# Nanobody variants against a bacterial antibiotic biosynthesis monooxygenase

Target sequence: MLLIIAVIKMKALPEKCLELKQTPLALIEPTRNEKGCLSFDVLRDIEHENCFTLLHQWMSRESLDKYLCSDPFAVLKGTSSLLISPPQIMINTVSESLGLQCWWGRWMK

Starting nanobody, numbered sequentially along the chain: QVQLQESGGGLVQAGGSLRLSCAVSGISIRLLLVYWYRQAPGKQRELVAIIFTSGDTFYADSAKGRFTISRDNTKNTVYLQMDNLKPEDTAVYYCNAVDEDELYWGQGTQVTVSS

Predicted structure:
């Protein structure tokens, strides 16, 4: 079973920042309730207040594909008119997941 | 202090109609994105409809053609008109809202559709 990490980066038109912020926030619970969703987070870039990142994790490619056909995702697609440019989208399959134990030794050196 | 108060739920026969109300106090609904969820027993919560600050709307596939979300700015109230109700529409319906930074949650109103 391979974990899927999806990252969507969006840059709002200055006058549309509120709506771009409100929309993903309204979608947190419906997205987290989709089968196979392990997390869904709405992140704001501290340096650039009109830049938002959606970070979400899925148990499998099948669960991500079902989400892409879902109503919460259809709402996200509708935000395209709020953006300066097309969203930057990355979908990554995780081949290895390392925990704190692996990092702690390297961090402490 | 912002509060959301749902009302209008109840028992209705299949094919009937209900109108849910979400009365908002403490903030103008013109500043809010407002949405309805529902949760049936043993099921996950499901998005039903959204009304954006612009007045634009979105409907889940299960609600399209049967439900209408609207608002009345003079009463500071959002409505969900539910027509042609089916037993599978039986759920607790929640009114929720987002302002600039905060999420607000209602307590829910029960809708029961008998066959």
């Amino acid at each position: 079973m391979l974990l899927i990490i999806a990252v969507i980066k969006m840059k709002a038109l200055p006058e549309k920042c509120l709506e771009l912020k409100q929309t993903p926030l309204a979608l947190i619970e419906p997205t987290r309730n989709e089968k196979g969703c392990l997390s869904f987070d709405v992140l704001r870039d501290i340096e650039h207040e009109n830049c938002f990142t959606l970070l979400h994790q899925w148990m499998s490619r099948e669960s991500l594909d079902k989400y892409l056909c879902s109503d919460p995702f259809a709402v996200l697609k509708g935000t395209s008119s709020l953006l300066i440019s097309p969203p930057q989208i990355m979908i990554n399959t995780v081949s290895e997941s390392l925990g704190l134990q692996c990092w702690w030794g390297r961090w402490m050196k | 202090q912002v509060q959301l108060q749902e009302s209008g739920g109840g028992l209705v026969q299949a094919g009937g109609s209900l109108r849910l109300s979400c009365a908002v106090s403490g903030i103008s609904i013109r500043l809010l994105l407002v949405y309805w969820y529902r949760q049936a027993p043993g099921k996950q919560r499901e998005l039903v409809a959204i009304i954006f600050t612009s007045g634009d709307t979105f409907y889940a596939d299960s609600a399209k053609g049967r439900f209408t979300i609207s608002r009345d700015n003079t009463k500071n109230t959002v409505y969900l008109q539910m027509d042609n109700l089916k037993p599978e529409d039986t759920a607790v319906y929640y009114c929720n809202a987002v302002d600039e930074d905060e999420l607000y949650w209602g307590q829910g109103t029960q809708v029961t559709v008998s066959s």

However plausible they seem, all structures and binding effects here are predictions, not measurements.

## Variant 1

Binder Phe52, in CDR2, rests against target Thr23. What does mutating phenylalanine 52 to glycine do?

Result: The variant scores below the starting design, which remains the reference. No reliable pose emerges; removing the side chain probably leaves a gap.

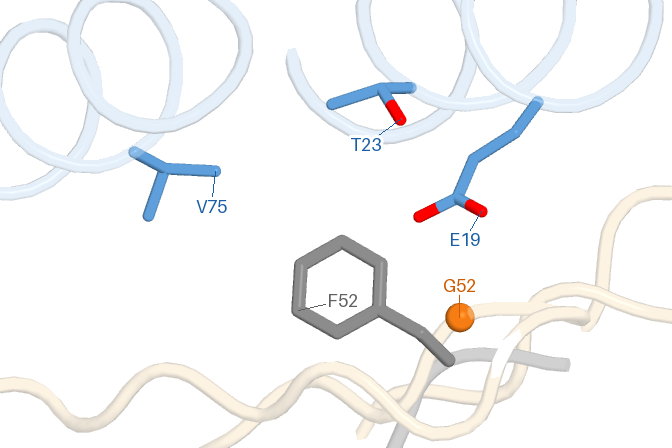
Phenylalanine 52 to glycine, with the old side chain gray, the new residue orange, and target Glu19, Thr23 and Val75 blue. Dashes in these pictures mark polar contacts in a single prediction; the text counts only contacts that most of the models share.

## Variant 2

Binder Tyr35 touches target Ala26, Phe58 covers target Asp71, Ala74 and Val75, and Glu100 meets target Leu18 and Lys21. What follows from tyrosine 35 to glutamine, phenylalanine 58 to methionine and glutamate 100 to methionine?

Result: The set is computed to be unfavorable and is dropped. Placement is uncertain, though losing two aromatic rings may cost packing.

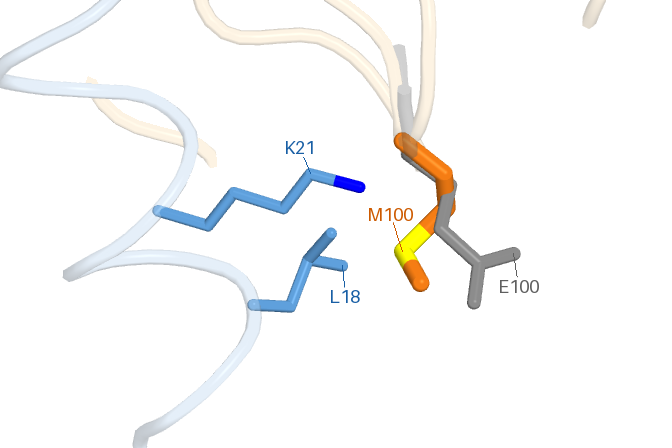
Glutamate 100 to methionine, with target Leu18 and Lys21.

## Variant 3

In CDR1, Leu33 lies against target Gln22, Thr23 and Ala26, the last shared with binder Tyr35. How do leucine 33 to isoleucine and tyrosine 35 to leucine fare?

Result: Inferior by the score, they are discarded. No dependable pose forms. Both residues stay hydrophobic, so shape may matter on this target helix.

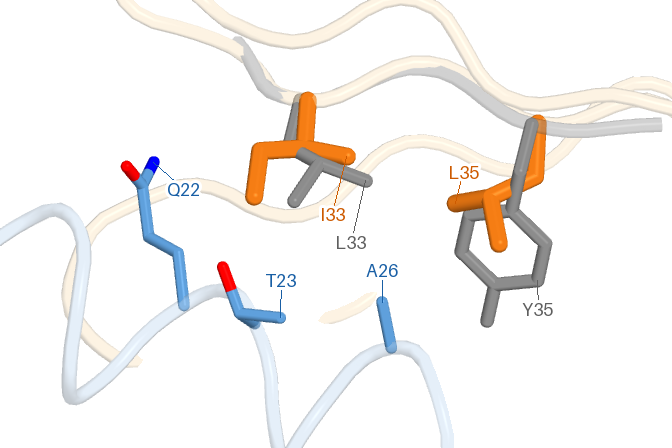
Leucine 33 to isoleucine and tyrosine 35 to leucine, with target Gln22, Thr23 and Ala26.

## Variant 4

Thr53 in CDR2 grazes target Gln22, and Leu103 in CDR3 contacts target Leu25. What about threonine 53 to isoleucine with leucine 103 to valine?

Result: The pair is predicted to stabilize the complex and becomes the reference. Ile53 reaches target Leu18 and Glu19, while Val103 only brushes target Leu25. The added nonpolar contact plausibly helps, though neither mutation is isolated.

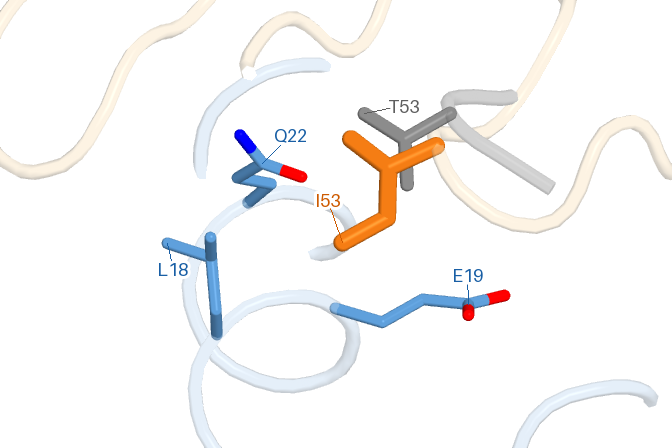
Threonine 53 to isoleucine, with target Leu18, Glu19 and Gln22.

## Variant 5

Binder Leu33 spans target Gln22, Thr23 and Ala26; Asp99 skims target Leu18 and Gln22. What comes of leucine 33 to isoleucine plus aspartate 99 to alanine?

Result: This variant scores far below the reference, with no trustworthy pose. Isoleucine again accompanies a loss, perhaps because its branch near the backbone fits poorly, but Ala99 could contribute.

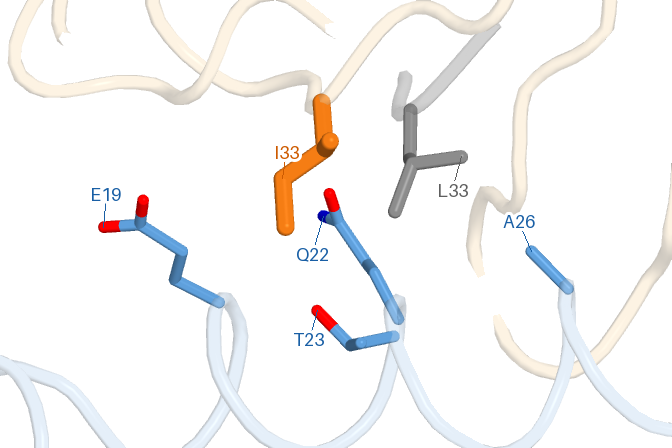
Leucine 33 to isoleucine, with target Glu19, Gln22, Thr23 and Ala26.

## Variant 6

Binder Tyr35 meets target Ala26, Phe52 touches target Glu19 and Thr23, and Asp101 forms a salt bridge with target Lys21. How do tyrosine 35 to aspartate, phenylalanine 52 to leucine and aspartate 101 to tyrosine compare?

Result: They are predicted to destabilize the complex greatly, so the reference stands. The pose is unresolved. A charge against nonpolar target Ala26 is one possible cost, the forfeited salt bridge another.

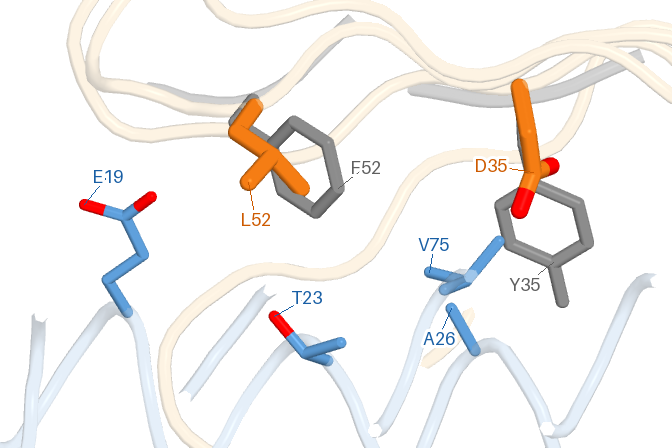
Phenylalanine 52 to leucine and tyrosine 35 to aspartate, with target Glu19, Thr23, Ala26 and Val75.

## Variant 7

Binder Leu33 and Phe52 share target Thr23, while Phe58 covers the patch around target Val75. What happens with leucine 33 to histidine, phenylalanine 52 to glutamate and phenylalanine 58 to tyrosine?

Result: The variant is far inferior by the score and is set aside. It lacks a credible pose. All three positions become more polar, and Glu52 might repel target Glu19.

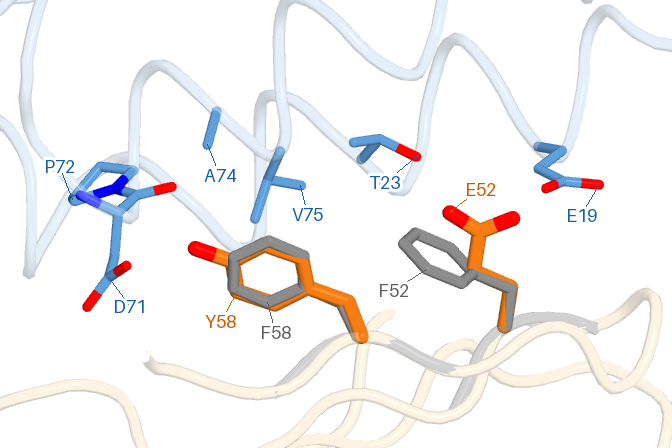
Phenylalanine 58 to tyrosine and phenylalanine 52 to glutamate, overlaid on the reference pose, with target Glu19, Thr23, Asp71, Ala74 and Val75.

## Variant 8

Binder Ser54 grazes target Glu19, Asp99 skims target Leu18 and Gln22, and Asp101 pairs with target Lys21. What do serine 54 to arginine, aspartate 99 to tyrosine and aspartate 101 to serine yield?

Result: Much weaker binding is predicted, and the reference is unchanged. With no settled pose, crowding by the larger side chains and the missing salt bridge are only guesses at a cause.

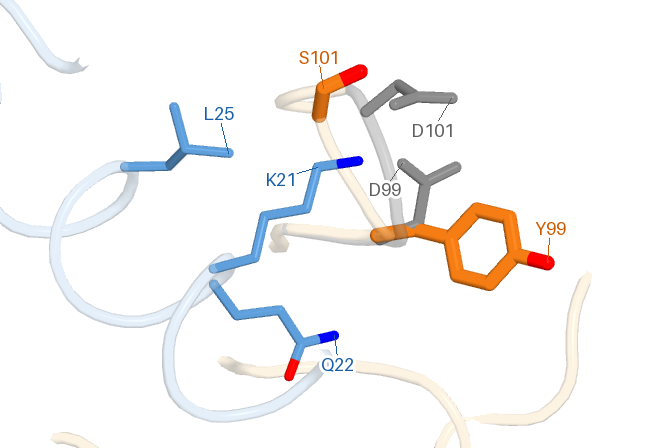
Aspartate 101 to serine and aspartate 99 to tyrosine, overlaid on the reference pose, with target Lys21, Gln22 and Leu25.

## Variant 9

Binder Phe52 lies against target Glu19 and Thr23. What is the effect of phenylalanine 52 to histidine?

Result: The variant is predicted to bind more tightly and becomes the reference. His52 keeps only the Glu19 contact. Binder Ser54 gains a hydrogen bond to that target glutamate, while Tyr37 loses touch with target Glu29. A compact polar ring may suit the acidic neighbor while filling space that glycine leaves empty.

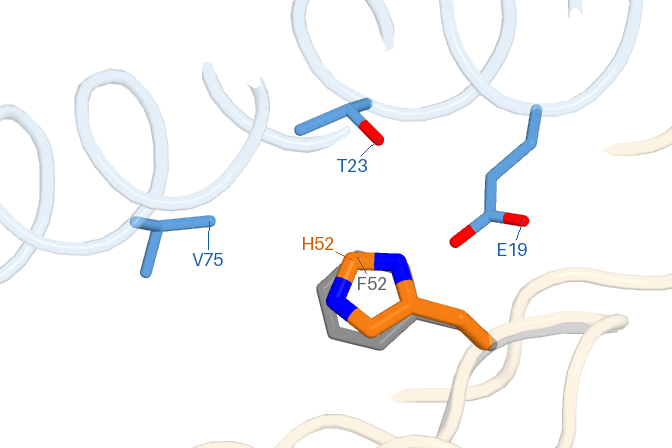
Phenylalanine 52 to histidine, with target Glu19, Thr23 and Val75.

## Variant 10

Binder Leu31 and Asp99 make backbone hydrogen bonds to target Gln22, and His52 touches target Glu19. Where do leucine 31 to threonine, histidine 52 to isoleucine and aspartate 99 to tyrosine lead?

Result: Computed to be strongly unfavorable, they are not kept. The binder's position is unclear. Isoleucine offers target Glu19 no polar partner, and the other mutations might shift the loops around target Gln22.

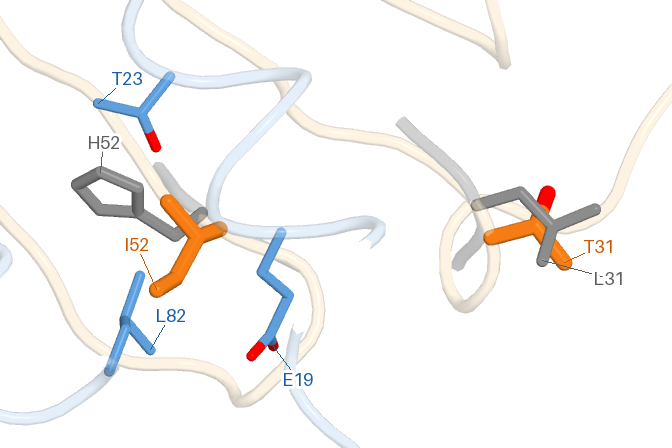
Histidine 52 to isoleucine and leucine 31 to threonine, with target Glu19, Thr23 and Leu82.

## Variant 11

Ile29 and Arg30 in CDR1 make no lasting target contact, and Asp56 in CDR2 sits near the likewise negative target Glu19. What about isoleucine 29 to valine, arginine 30 to threonine and aspartate 56 to serine?

Result: The trio scores above the reference and replaces it. None of the new residues holds a steady contact, although binder Arg45 gains packing against target Glu29. Relief of charge repulsion is a plausible reason, but is not tested alone.

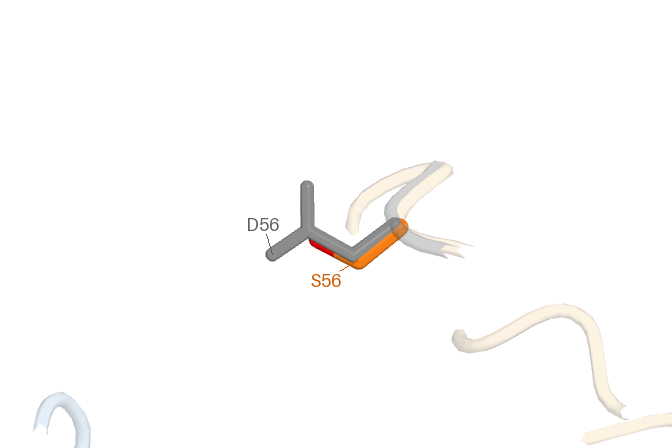
Aspartate 56 to serine, with no target residue close enough to draw.

## Variant 12

Binder Ile53 contacts target Leu18 and Glu19; Phe58 covers target Asp71, Ala74 and Val75. How does isoleucine 53 to threonine fare alongside phenylalanine 58 to tryptophan?

Result: The pair is predicted to destabilize the complex and is dropped. Thr53 only brushes its target neighbors. Trp58 keeps target Asp71 and Val75 but not Ala74, and binder Asp61 no longer sits near target Asp71. Thinner packing at 53 would fit variant 4, though either mutation could be responsible.

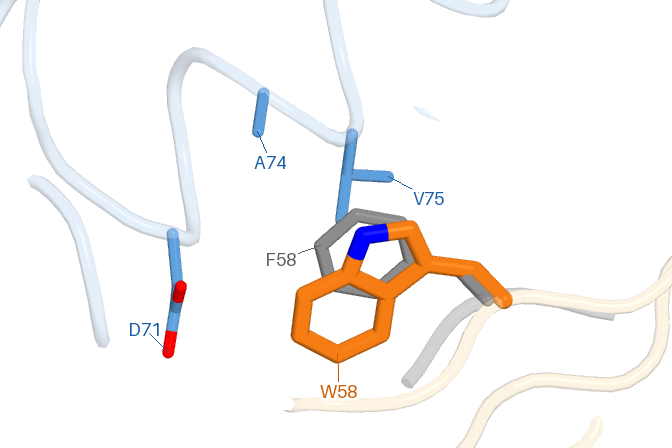
Phenylalanine 58 to tryptophan, with target Asp71, Ala74 and Val75.

## Variant 13

Binder Phe58 has those same contacts, while Glu102 in CDR3 has no steady partner. What if phenylalanine 58 to tryptophan comes with glutamate 102 to threonine?

Result: Superior by the score, this becomes the reference. Trp58 meets target Asp71 and Val75, and Thr102 stays free. Binder Leu47 gains contact with target Pro30, and the like-charge pairing of binder Asp61 with target Asp71 disappears. These shifts may outweigh Arg45's lost packing against target Glu29 and Asp101's lost salt bridge to target Lys21. Tryptophan is thus tolerated, which points to Thr53 as the likelier cost in variant 12.

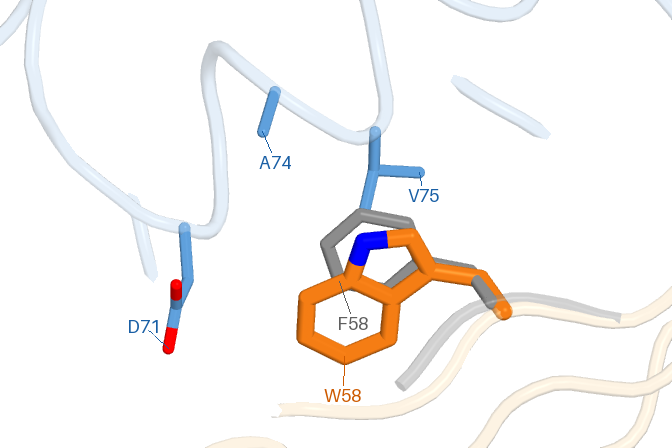
Phenylalanine 58 to tryptophan, with target Asp71, Ala74 and Val75.

## Variant 14

Binder Ser54 hydrogen-bonds to target Glu19, which Ser56 lightly touches. What follows from serine 54 to arginine and serine 56 to aspartate?

Result: The variant is predicted to bind much more weakly, leaving the reference in place. Arg54 contacts target Glu19 but also presses against positive target Lys16, while Asp56 sits near negative Glu19. The hydrogen bond and His52's contact vanish. The two like-charge pairings probably outweigh a new hydrogen bond from binder Gln44 to the backbone of target Asn33.

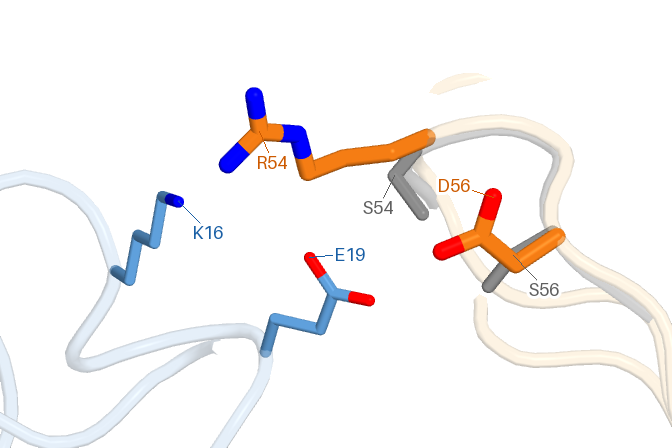
Serine 54 to arginine and serine 56 to aspartate, with target Lys16 and Glu19.

## Variant 15

Binder Leu33 still nestles among target Gln22, Thr23 and Ala26. What does leucine 33 to tyrosine do?

Result: On its own, it scores far below the reference and is discarded. No convincing pose remains. Together with the isoleucine and histidine variants, this suggests a snug site suited to leucine's size and shape.

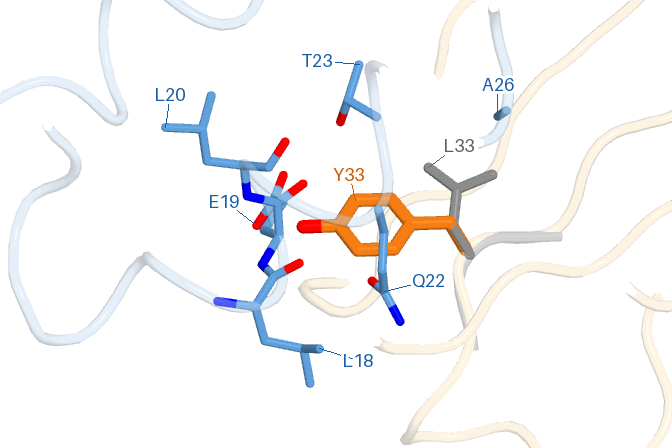
Leucine 33 to tyrosine, overlaid on the reference pose, with target Leu18, Glu19, Leu20, Gln22, Thr23 and Ala26.

## Variant 16

Binder Leu32 grazes target Gln22. Val98 makes a backbone hydrogen bond to that glutamine and touches target Leu25 and Ala26, while Val103 also contacts Leu25. How do leucine 32 to alanine, valine 98 to arginine and valine 103 to proline fare?

Result: They are computed to be highly unfavorable and are not adopted. The pose is indeterminate. Arginine may overfill a nonpolar site, and proline may distort CDR3.

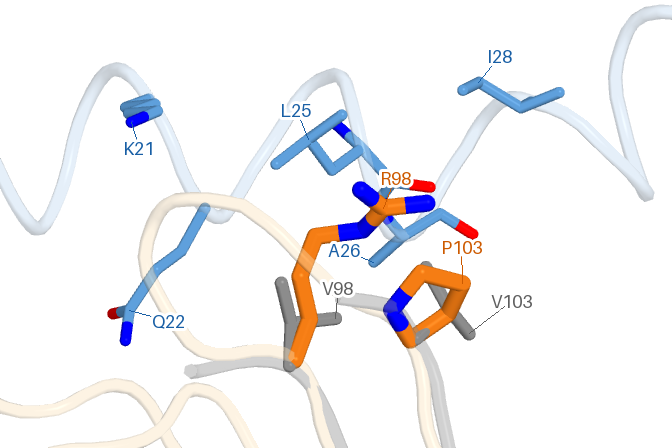
Valine 98 to arginine and valine 103 to proline, overlaid on the reference pose, with target Lys21, Gln22, Leu25, Ala26 and Ile28.

## What this target wants from a binder

Variant 13 is the best design, scoring far above the start with a confidently modelled interface. It carries Val29, Thr30, His52, Ile53, Ser56, Trp58, Thr102 and Val103.

Final sequence: QVQLQESGGGLVQAGGSLRLSCAVSGISVTLLLVYWYRQAPGKQRELVAIIHISGSTWYADSAKGRFTISRDNTKNTVYLQMDNLKPEDTAVYYCNAVDEDTVYWGQGTQVTVSS

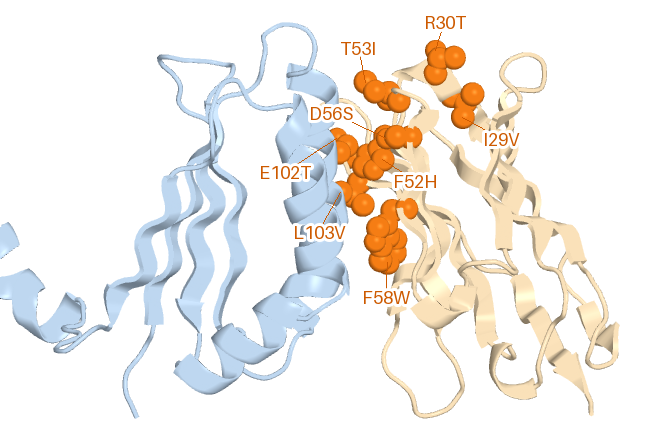
The final complex, target pale blue and binder pale orange, with side chains that differ from the start as orange spheres.

The predictions favor close nonpolar packing along the target helix bearing Gln22, Thr23, Leu25 and Ala26, supplied by binder Leu33, Tyr35, Val98 and Val103. Backbone hydrogen bonds from binder Leu31, Val98 and Asp99 hold target Gln22, while Glu100 meets target Leu18 and Lys21.

Around target Glu19, they favor a compact polar ring at binder position 52, hydrophobic isoleucine at 53 reaching target Leu18, and small neutral serines at 54 and 56. Binder Ile50 and an aromatic residue at 58 cover target Val75. In the framework, Tyr37 and Leu47 meet target Pro30, while Arg45 forms a salt bridge with target Glu29.

The predictions argue against glycine at binder position 52, tyrosine at 33, and like charges beside target Lys16 or Glu19. Replacing Leu33 in other ways, or Tyr35, Val98 or Asp99, also looks risky, though that evidence comes only from combined mutations.